Student: The target is a Streptococcus copper chaperone: MEKTYHIDGLKCQGCADNVTKRFSELKKVNDVKVDLDKKEVRITGNPSKWSLKRALKGTNYELGAEI

The starting antibody Fv, numbered sequentially along each chain, is: VH: QVQLVQSGAEVKKPGSSVKVSCKASGGTTYNLQIHWVRQAPGQGLEWMGGINMHSGYADYNQRFKGRVTITADESTSTAYMELSSLRSEDTAVYYCARYGGTGGTYHALYYWGQGTLVTVSS VL: DIVMTQTPLSLSVTPGQPASISCRSSQSLYDSFLGNVLHWYLQKPGQSPQLLIYFASNRASGVPDRFSGSGSGTDFTLKISRVEAEDVGVYYCMQTLKKPYTFGQGTKLEIK

Here is the predicted structure of the unmutated complex.
């Protein structure tokens, strides 16, 4: 299963790497791809949106609408 | 200094199985996937499957239909590829490969192991 | 499955002259998120494949600027502006847009 989300707060490659690391720690995430220019993330696997939002807790990044 | 080191060459009889290992070191460990590609003598490259080292989710080229099993041991950063019911046509060099360095935008098979020759003969 | 077709399958080049290799896919390799999901590899004699170009046009680290990639959709080209002796080997294109991932048949480059 593959879903793409808007994600706010991405300003540099370091932000994209942090998001990749945080989402990759979820057992139900099989792949993470970030487009820094479009502020989008593509997730492969079966994570809930709630678990993705929780993985960003404590950051300035905000998971937005599914595209 | 990303490095993928594979187990040594093997000679197998038809009908048996082989298990090749691939140890990854020196790169990022998040979003780490190990993919397997084989090359028969004088032939091109064929993708066999891949695994996410953390989640353990594996995906396969259906042409191998149940004969290939890919597993991972995250604690040793080692992936394994097992091919069963070996035939002479399975004689090939088997490579492991991984995606590149940092960032989610860098998803090409960038680093390759040295290859493992598996010879299937009676 | 996406079929990748390379032309030519064999190429003999005088040192210092240009070379060009075509890769055509049976389906578009364009993804609205990733761009053109097409990569080029060189396999030198007796060695593992090495990445030259990723996502159609980006040179991998350490790859000389005489190598360039171009194209989009279904048509892609690898160019070598001045062939050198160390460029001998077999060149492969690869798509990683859809599983199973597939390679072209390879193009053998030799120095004449």
């Amino acid at each position: 299963m593959e879903k793409t989300y808007h994600i706010d707060g991405l300003k540099c490659q370091g932000c994209a790497d942090n998001v990749t690391k945080r989402f990759s720690e979820l057992k139900k995430v099989n792949d993470v791809k970030v487009d820094l220019d479009k502020k989008e993330v593509r997730i492969t696997g079966n994570p809930s949106k709630w678990s993705l939002k929780r993985a960003l807790k404590g950051t300035n990044y905000e998971l937005g609408a599914e595209i | 200094q990303v490095q993928l080191v594979q187990s040594g060459a093997e000679v197998k009889k038809p009908g048996s199985s082989v298990k090749v290992s691939c140890k990854a070191s020196g790169g990022t460990t998040y979003n780490l996937q190990i993919h397997w590609v084989r090359q028969a003598p004088g032939q091109g490259l064929e993708w066999m499957g891949g695994i996410n080292m953390h989640s353990g989710y594996a995906d396969y080229n259906q042409r191998f239909k149940g004969r290939v099993t890919i597993t991972a041991d995250e604690s040793t950063s080692t992936a394994y590829m097992e091919l069963s019911s070996l035939r002479s046509e399975d004689t090939a060099v088997y490579y492991c490969a991984r995606y590149g360095g940092t960032g989610g935008t860098y998803h090409a098979l960038y680093y390759w192991g040295q290859g493992t020759l598996v010879t299937v003969s009676s | 499955d996406i079929v990748m077709t390379q032309t030519p399958l064999s190429l003999s080049v005088t040192p210092g002259q240009p070379a060009s290799i075509s890769c055509r896919s049976s389906q578009s390799l364009y993804d609205s998120f990733l761009g053109n999901v097409l990569h080029w590899y060189l396999q030198k004699p007796g060695q593992s494949p090495q990445l030259l170009i990723y996502f159609a046009s980006n040179r991998a680290s350490g790859v000389p600027d005489r190598f360039s990639g171009s194209g989009s959709g279904t048509d892609f080209t690898l160019k070598i502006s001045r062939v050198e002796a160390e460029d001998v080997g077999v060149y492969y294109c690869m798509q990683t847009l859809k599983k199973p991932y597939t390679f072209g048949q390879g193009t053998k480059l030799e120095i004449k």

Tutor: Every structure and binding effect here is computed rather than measured.

Student: Heavy Ala58 has no steady target contact, while the heavy Gly103 backbone hydrogen-bonds to target Asp17. Would Ala58 to Thr with Gly103 to Tyr leave the antibody binding any differently?

Tutor: Yes, far more strongly, by prediction. Tyr103 keeps that bond, packs against target Gln13, Ala16, Val34 and Leu36, and hydrogen-bonds to the Leu36 backbone. Its ring probably fills space between helix and strand that glycine leaves empty. Thr58 makes no lasting contact. This variant becomes the parent sequence.

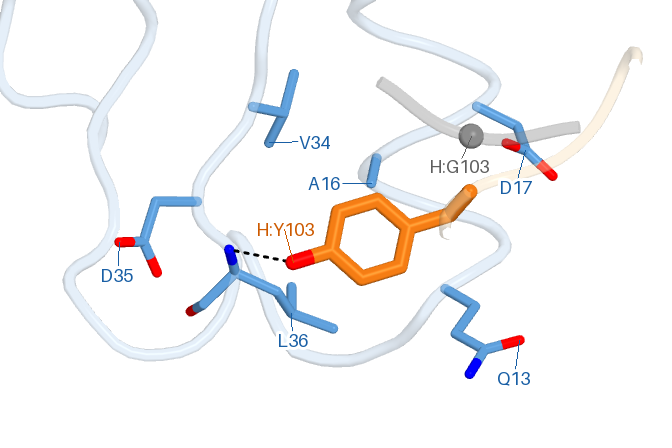
Heavy Gly103 to Tyr by target Gln13, Val34 and Leu36, with the old residue gray, the new orange and the target blue. Only one of the repeated predictions is pictured each time, with dashes for its possible hydrogen bonds; a bond that most other predictions lack is treated as absent in the text.

Student: Heavy Tyr103 to Gly removes that ring but keeps heavy Thr58. Should I worry about binding?

Tutor: Yes, it is predicted to worsen greatly. Glycine only grazes target Gln13 and Val34. This isolates the tyrosine as the likely source of the gain, so it stays.

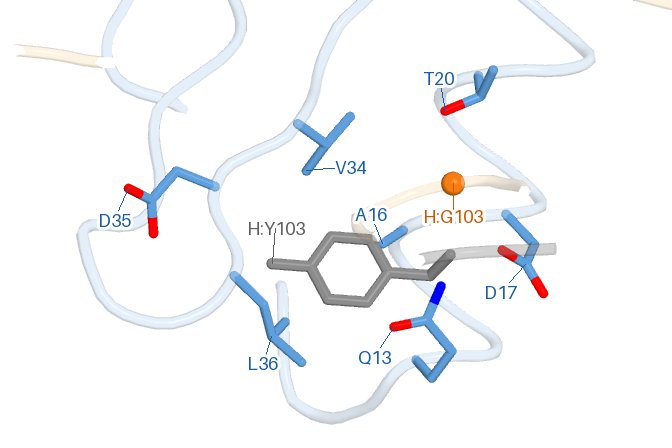
Heavy Tyr103 to Gly by target Gln13, Asp17 and Val34.

Student: Heavy Thr29 has no stable contact. Is the Thr29 to Ser variant tighter or looser than the parent sequence?

Tutor: Looser, in the prediction. Serine makes no stable contact either, and light Ser32 loses its backbone hydrogen bond to target Lys38. The local contacts don't explain the drop.

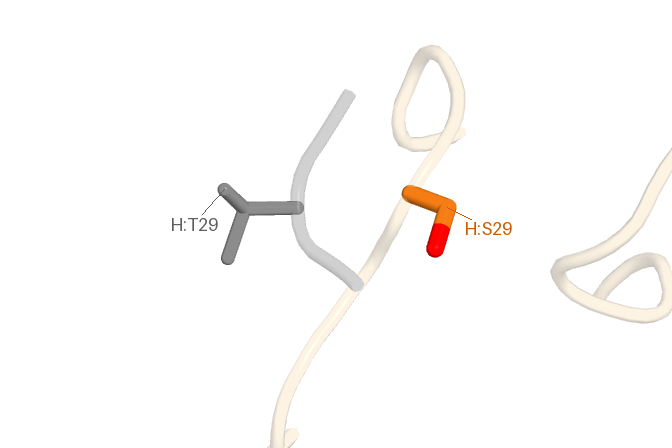
Heavy Thr29 to Ser, with the old binder overlaid on the new pose and no target residue nearby.

Student: Heavy Asn31 touches target Thr20, and light Phe33 lies across target Thr4, Lys33 to Asp35, and Glu40 to Arg42. What does heavy Asn31 to Arg with light Phe33 to Tyr do to affinity?

Tutor: It lowers predicted affinity sharply, leaving no reliable pose to inspect. Arginine's length or a buried tyrosine hydroxyl could be costly, but this pair can't separate them.

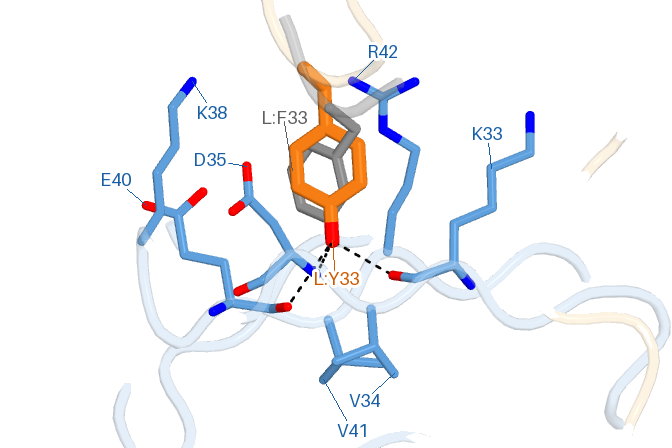
Light Phe33 to Tyr by target Lys33, Asp35, Glu40 and Arg42.

Student: Heavy Ser55 brushes target Lys27, Val29 and Asn30, and heavy Tyr57 rests on that Asn30. Is Ser55 to Asp with Tyr57 to Lys likely to make the antibody stickier?

Tutor: No, it is expected to be far less sticky. The pose is too uncertain to assign contacts, though new charges may suit this patch less than neutral side chains do.

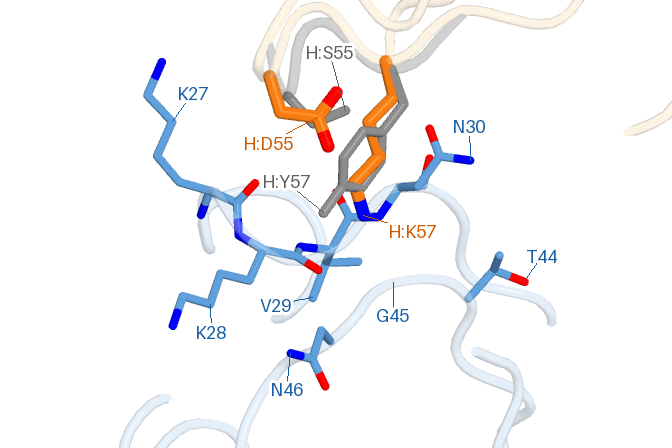
Heavy Ser55 to Asp and Tyr57 to Lys, overlaid on the earlier pose by target Lys27 and Asn30.

Student: Heavy Tyr30 leans on target Thr20 and Lys21, while heavy Tyr103 reaches from target Gln13 to Leu36. Would Tyr30 to Trp with Tyr103 to Met change binding?

Tutor: Yes, modelled binding is much weaker. Trp30 keeps the same partners. Met103 touches target Gln13, Asp17, Thr20 and Val34, but loses Ala16, Leu36 and tyrosine's hydrogen bonds. A flexible chain seems a poor replacement for the ring, although Trp30 may also contribute.

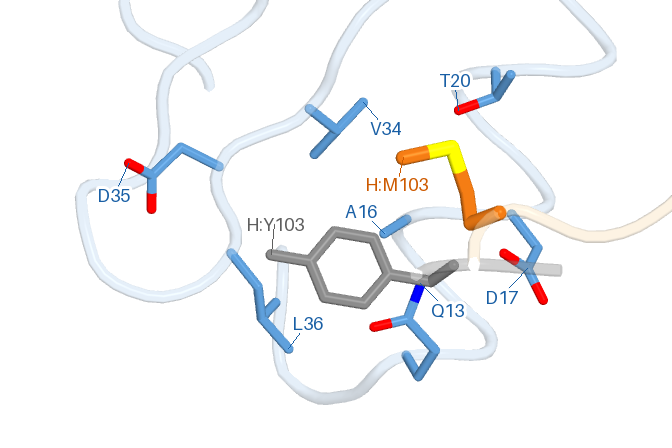
Heavy Tyr103 to Met by target Gln13, Asp17, Thr20 and Val34.

Student: Heavy Asn31 to Val changes a residue resting on target Thr20. Should I be concerned?

Tutor: Yes, predicted binding is far worse. Valine holds no steady contact, and heavy Tyr106 leaves target Asp17 and Thr20 for target Asp31. A branched, nonpolar side chain probably fits this polar spot badly.

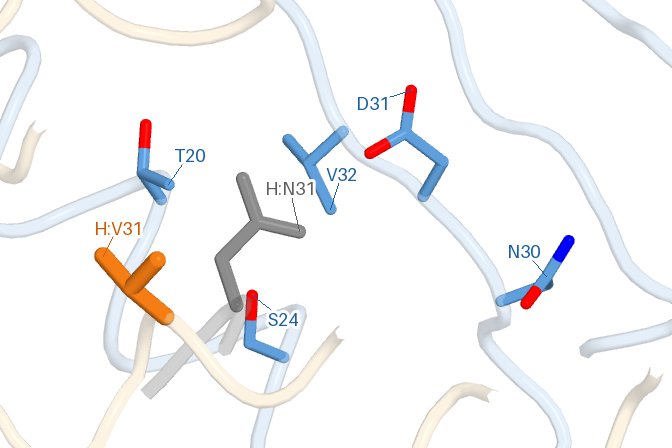
Heavy Asn31 to Val by target Thr20, Ser24 and Val32.

Student: Heavy Gly104 has no lasting contact. Does Gly104 to Thr give a tighter or looser binder?

Tutor: Neither; computed affinity roughly matches the parent sequence, which is kept. Threonine just skims target Gln13, and gains and losses elsewhere may cancel.

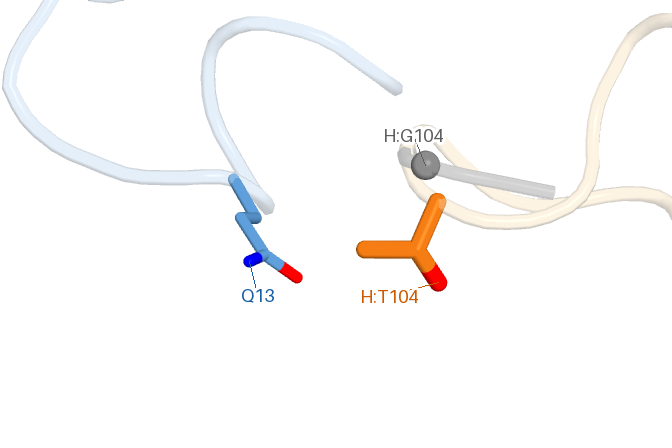
Heavy Gly104 to Thr by target Gln13.

Student: Heavy Tyr57 touches target Asn30, while heavy His107 hydrogen-bonds to target Asp31 and packs against it and Lys33. What does Tyr57 to Ser with His107 to Trp do to affinity?

Tutor: It lowers it greatly in the prediction, and no dependable pose emerges. Serine may give up packing and tryptophan may crowd the target strand, but neither is tested alone.

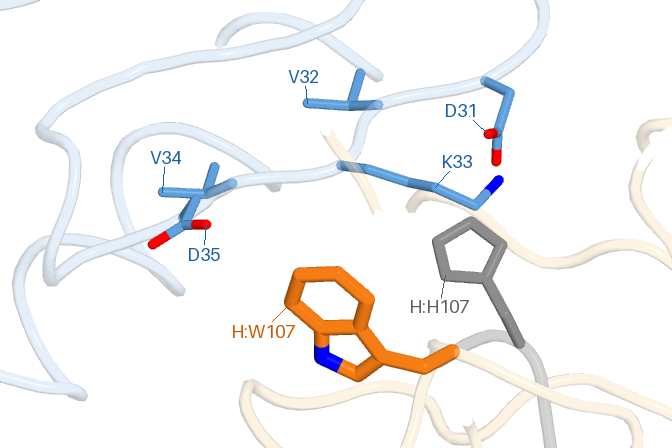
Heavy His107 to Trp by target Asp31 and Lys33.

Student: Heavy His54 packs and hydrogen-bonds with target Glu25 and Lys27. Is His54 to Thr, together with heavy Tyr57 to Gln beside target Asn30, likely to be stickier?

Tutor: No, it is predicted to be much less sticky. Gln57 still touches Asn30 and adds a hydrogen bond to it, but Thr54 retains only packing against Lys27. Threonine may be too short to reach Glu25, though either substitution could matter.

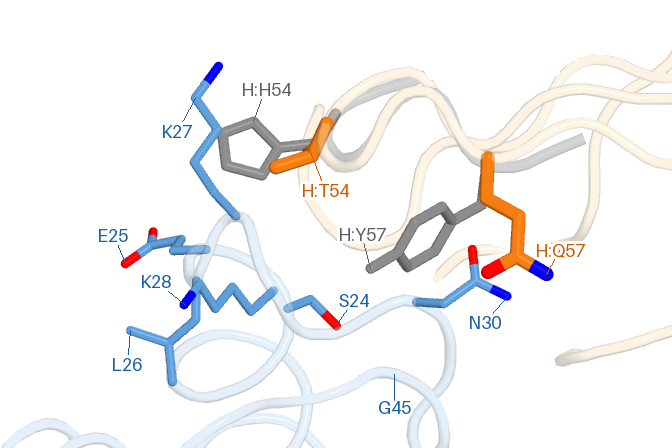
Heavy His54 to Thr and Tyr57 to Gln by target Glu25, Lys27 and Asn30.

Student: Heavy Gly101 makes no steady contact. Would Gly101 to Leu bind any differently?

Tutor: Yes, more strongly, as modelled. Leucine makes no steady contact either, but neighbouring heavy Thr102 now packs against target Asp17. Replacing a flexible glycine may settle the loop, although that is an inference. Leu101 joins the parent sequence.

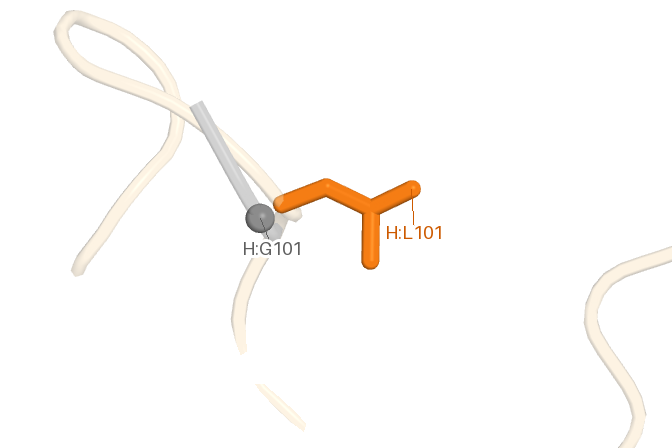
Heavy Gly101 to Leu, with no target residue close enough to draw.

Student: Heavy Asn31 now touches target Thr20 and Ser24, with its backbone hydrogen-bonded to Ser24. Should Asn31 to Arg alone worry me?

Tutor: Yes, binding is expected to fall steeply. Arginine keeps only Thr20, while heavy Gln33 and Ser55 lose their hydrogen bonds to target Asp31 and Asn30. The long side chain probably displaces its neighbours.

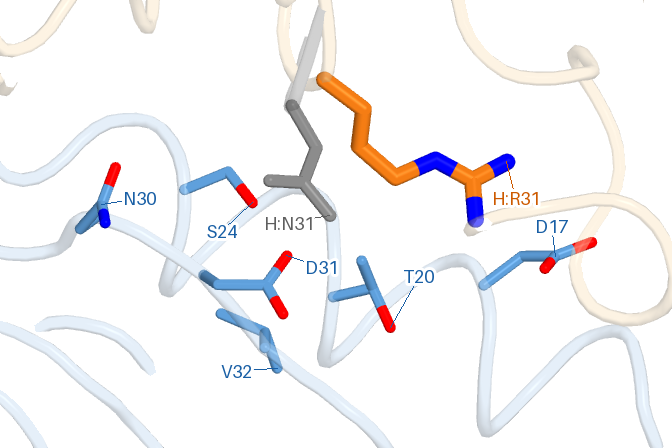
Heavy Asn31 to Arg by target Thr20, Ser24 and Asp31.

Student: Take heavy Asn31 to Asp, at target Thr20 and Ser24, with heavy Tyr57 to Asn, at target Asn30. Is that tighter or looser?

Tutor: Far looser, by prediction, with no trustworthy pose. Aspartate keeps asparagine's size but brings negative charge near target Asp31. That or the missing tyrosine ring could be responsible.

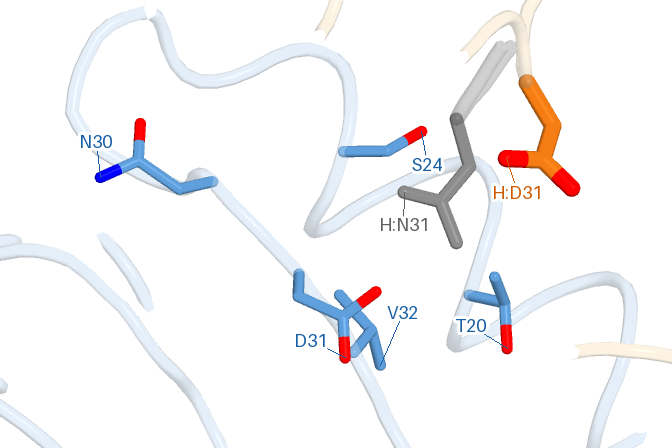
Heavy Asn31 to Asp, overlaid on the earlier pose by target Thr20, Ser24 and Asp31.

Student: Heavy Tyr106 grazes target Asp31 and Val32, and light Leu34 lies against target Lys33. How does heavy Tyr106 to Trp with light Leu34 to Ile affect affinity?

Tutor: It lowers computed affinity sharply. Trp106 meets target Thr20 and Ile34 keeps Lys33, but heavy Thr102 leaves target Asp17 and light Ser32 loses its hydrogen bond to target Arg42. Either new shape might shift the fit.

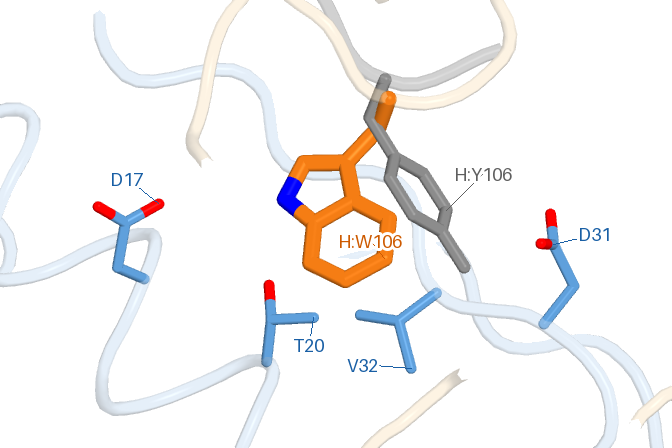
Heavy Tyr106 to Trp by target Asp17, Thr20 and Asp31.

Student: Heavy Thr102 rests on target Asp17, and heavy His107 holds target Asp31 and Lys33. Is Thr102 to Arg with His107 to Asn likely to be stickier?

Tutor: No, far less sticky, as predicted. Arg102 touches target Gln13 and forms a salt bridge with Asp17. Asn107 packs and hydrogen-bonds with Lys33 but lets go of Asp31. The new bridge may not repay that loss, though the substitutions aren't separated.

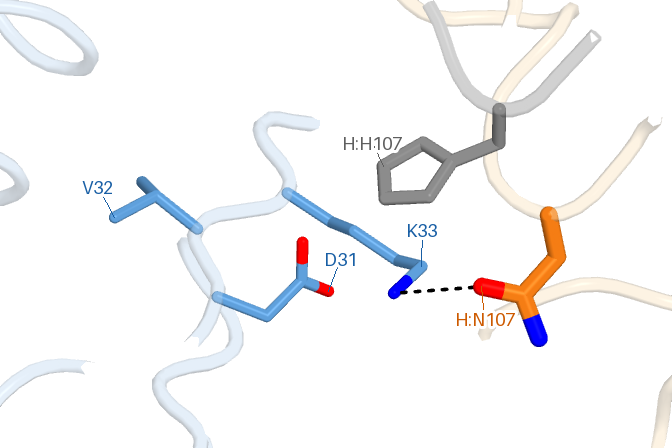
Heavy His107 to Asn by target Asp31, Val32 and Lys33.

Student: Heavy Asn31 sits on target Thr20 and Ser24, and heavy Tyr103 covers target Gln13, Ala16, Val34 and Leu36. Would Asn31 to Tyr with Tyr103 to Ala alter binding?

Tutor: Yes, it is modelled as much weaker. Tyr31 keeps only Thr20, and Ala103 retains the backbone bond to target Asp17 but packs only there. Both losses echo earlier variants, so both may contribute.

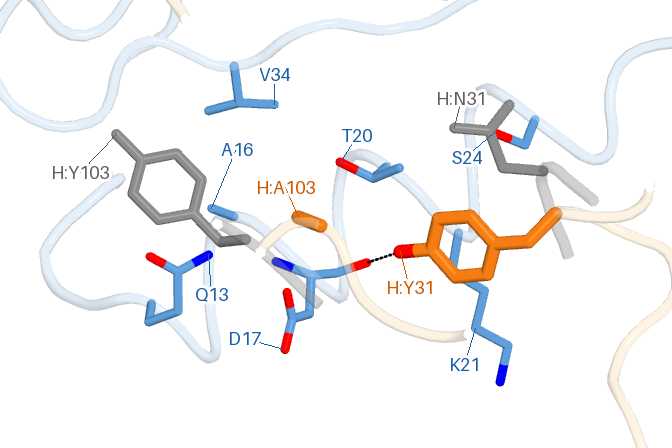
Heavy Asn31 to Tyr and Tyr103 to Ala by target Asp17, Thr20, Ser24 and Val34.

Student: Which design comes out best?

Tutor: The one carrying heavy Ala58 to Thr, Gly101 to Leu and Gly103 to Tyr. It has a confidently modelled interface and is predicted to bind far better than the start: VH: QVQLVQSGAEVKKPGSSVKVSCKASGGTTYNLQIHWVRQAPGQGLEWMGGINMHSGYTDYNQRFKGRVTITADESTSTAYMELSSLRSEDTAVYYCARYGLTYGTYHALYYWGQGTLVTVSS VL: DIVMTQTPLSLSVTPGQPASISCRSSQSLYDSFLGNVLHWYLQKPGQSPQLLIYFASNRASGVPDRFSGSGSGTDFTLKISRVEAEDVGVYYCMQTLKKPYTFGQGTKLEIK

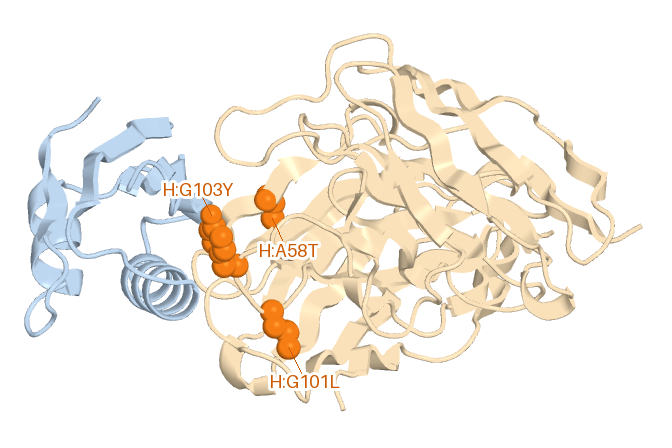
The whole final complex, target pale blue and binder pale orange, with side chains changed from the start as orange spheres.

Student: So what does this target want from a binder?

Tutor: The predictions most clearly favor tyrosine at heavy 103, spanning the target's helix and its Val34 and Leu36. They also favor small, neutral, polar asparagine at heavy 31. Away from direct contact, they prefer leucine to glycine at heavy 101 and threonine to serine at heavy 29.

Paired substitutions give less certain support for hydrogen-bonding histidines at heavy 54 and 107, facing target Glu25 and Asp31, and for aromatic packing by heavy Tyr57 and light Phe33. Light Asp31 forms a salt bridge with target Arg42, but its value is untested.

The predictions argue against removing the ring at heavy 103, putting bulky, branched or charged residues at heavy 31, and trading established contacts for a new salt bridge or hydrogen bond.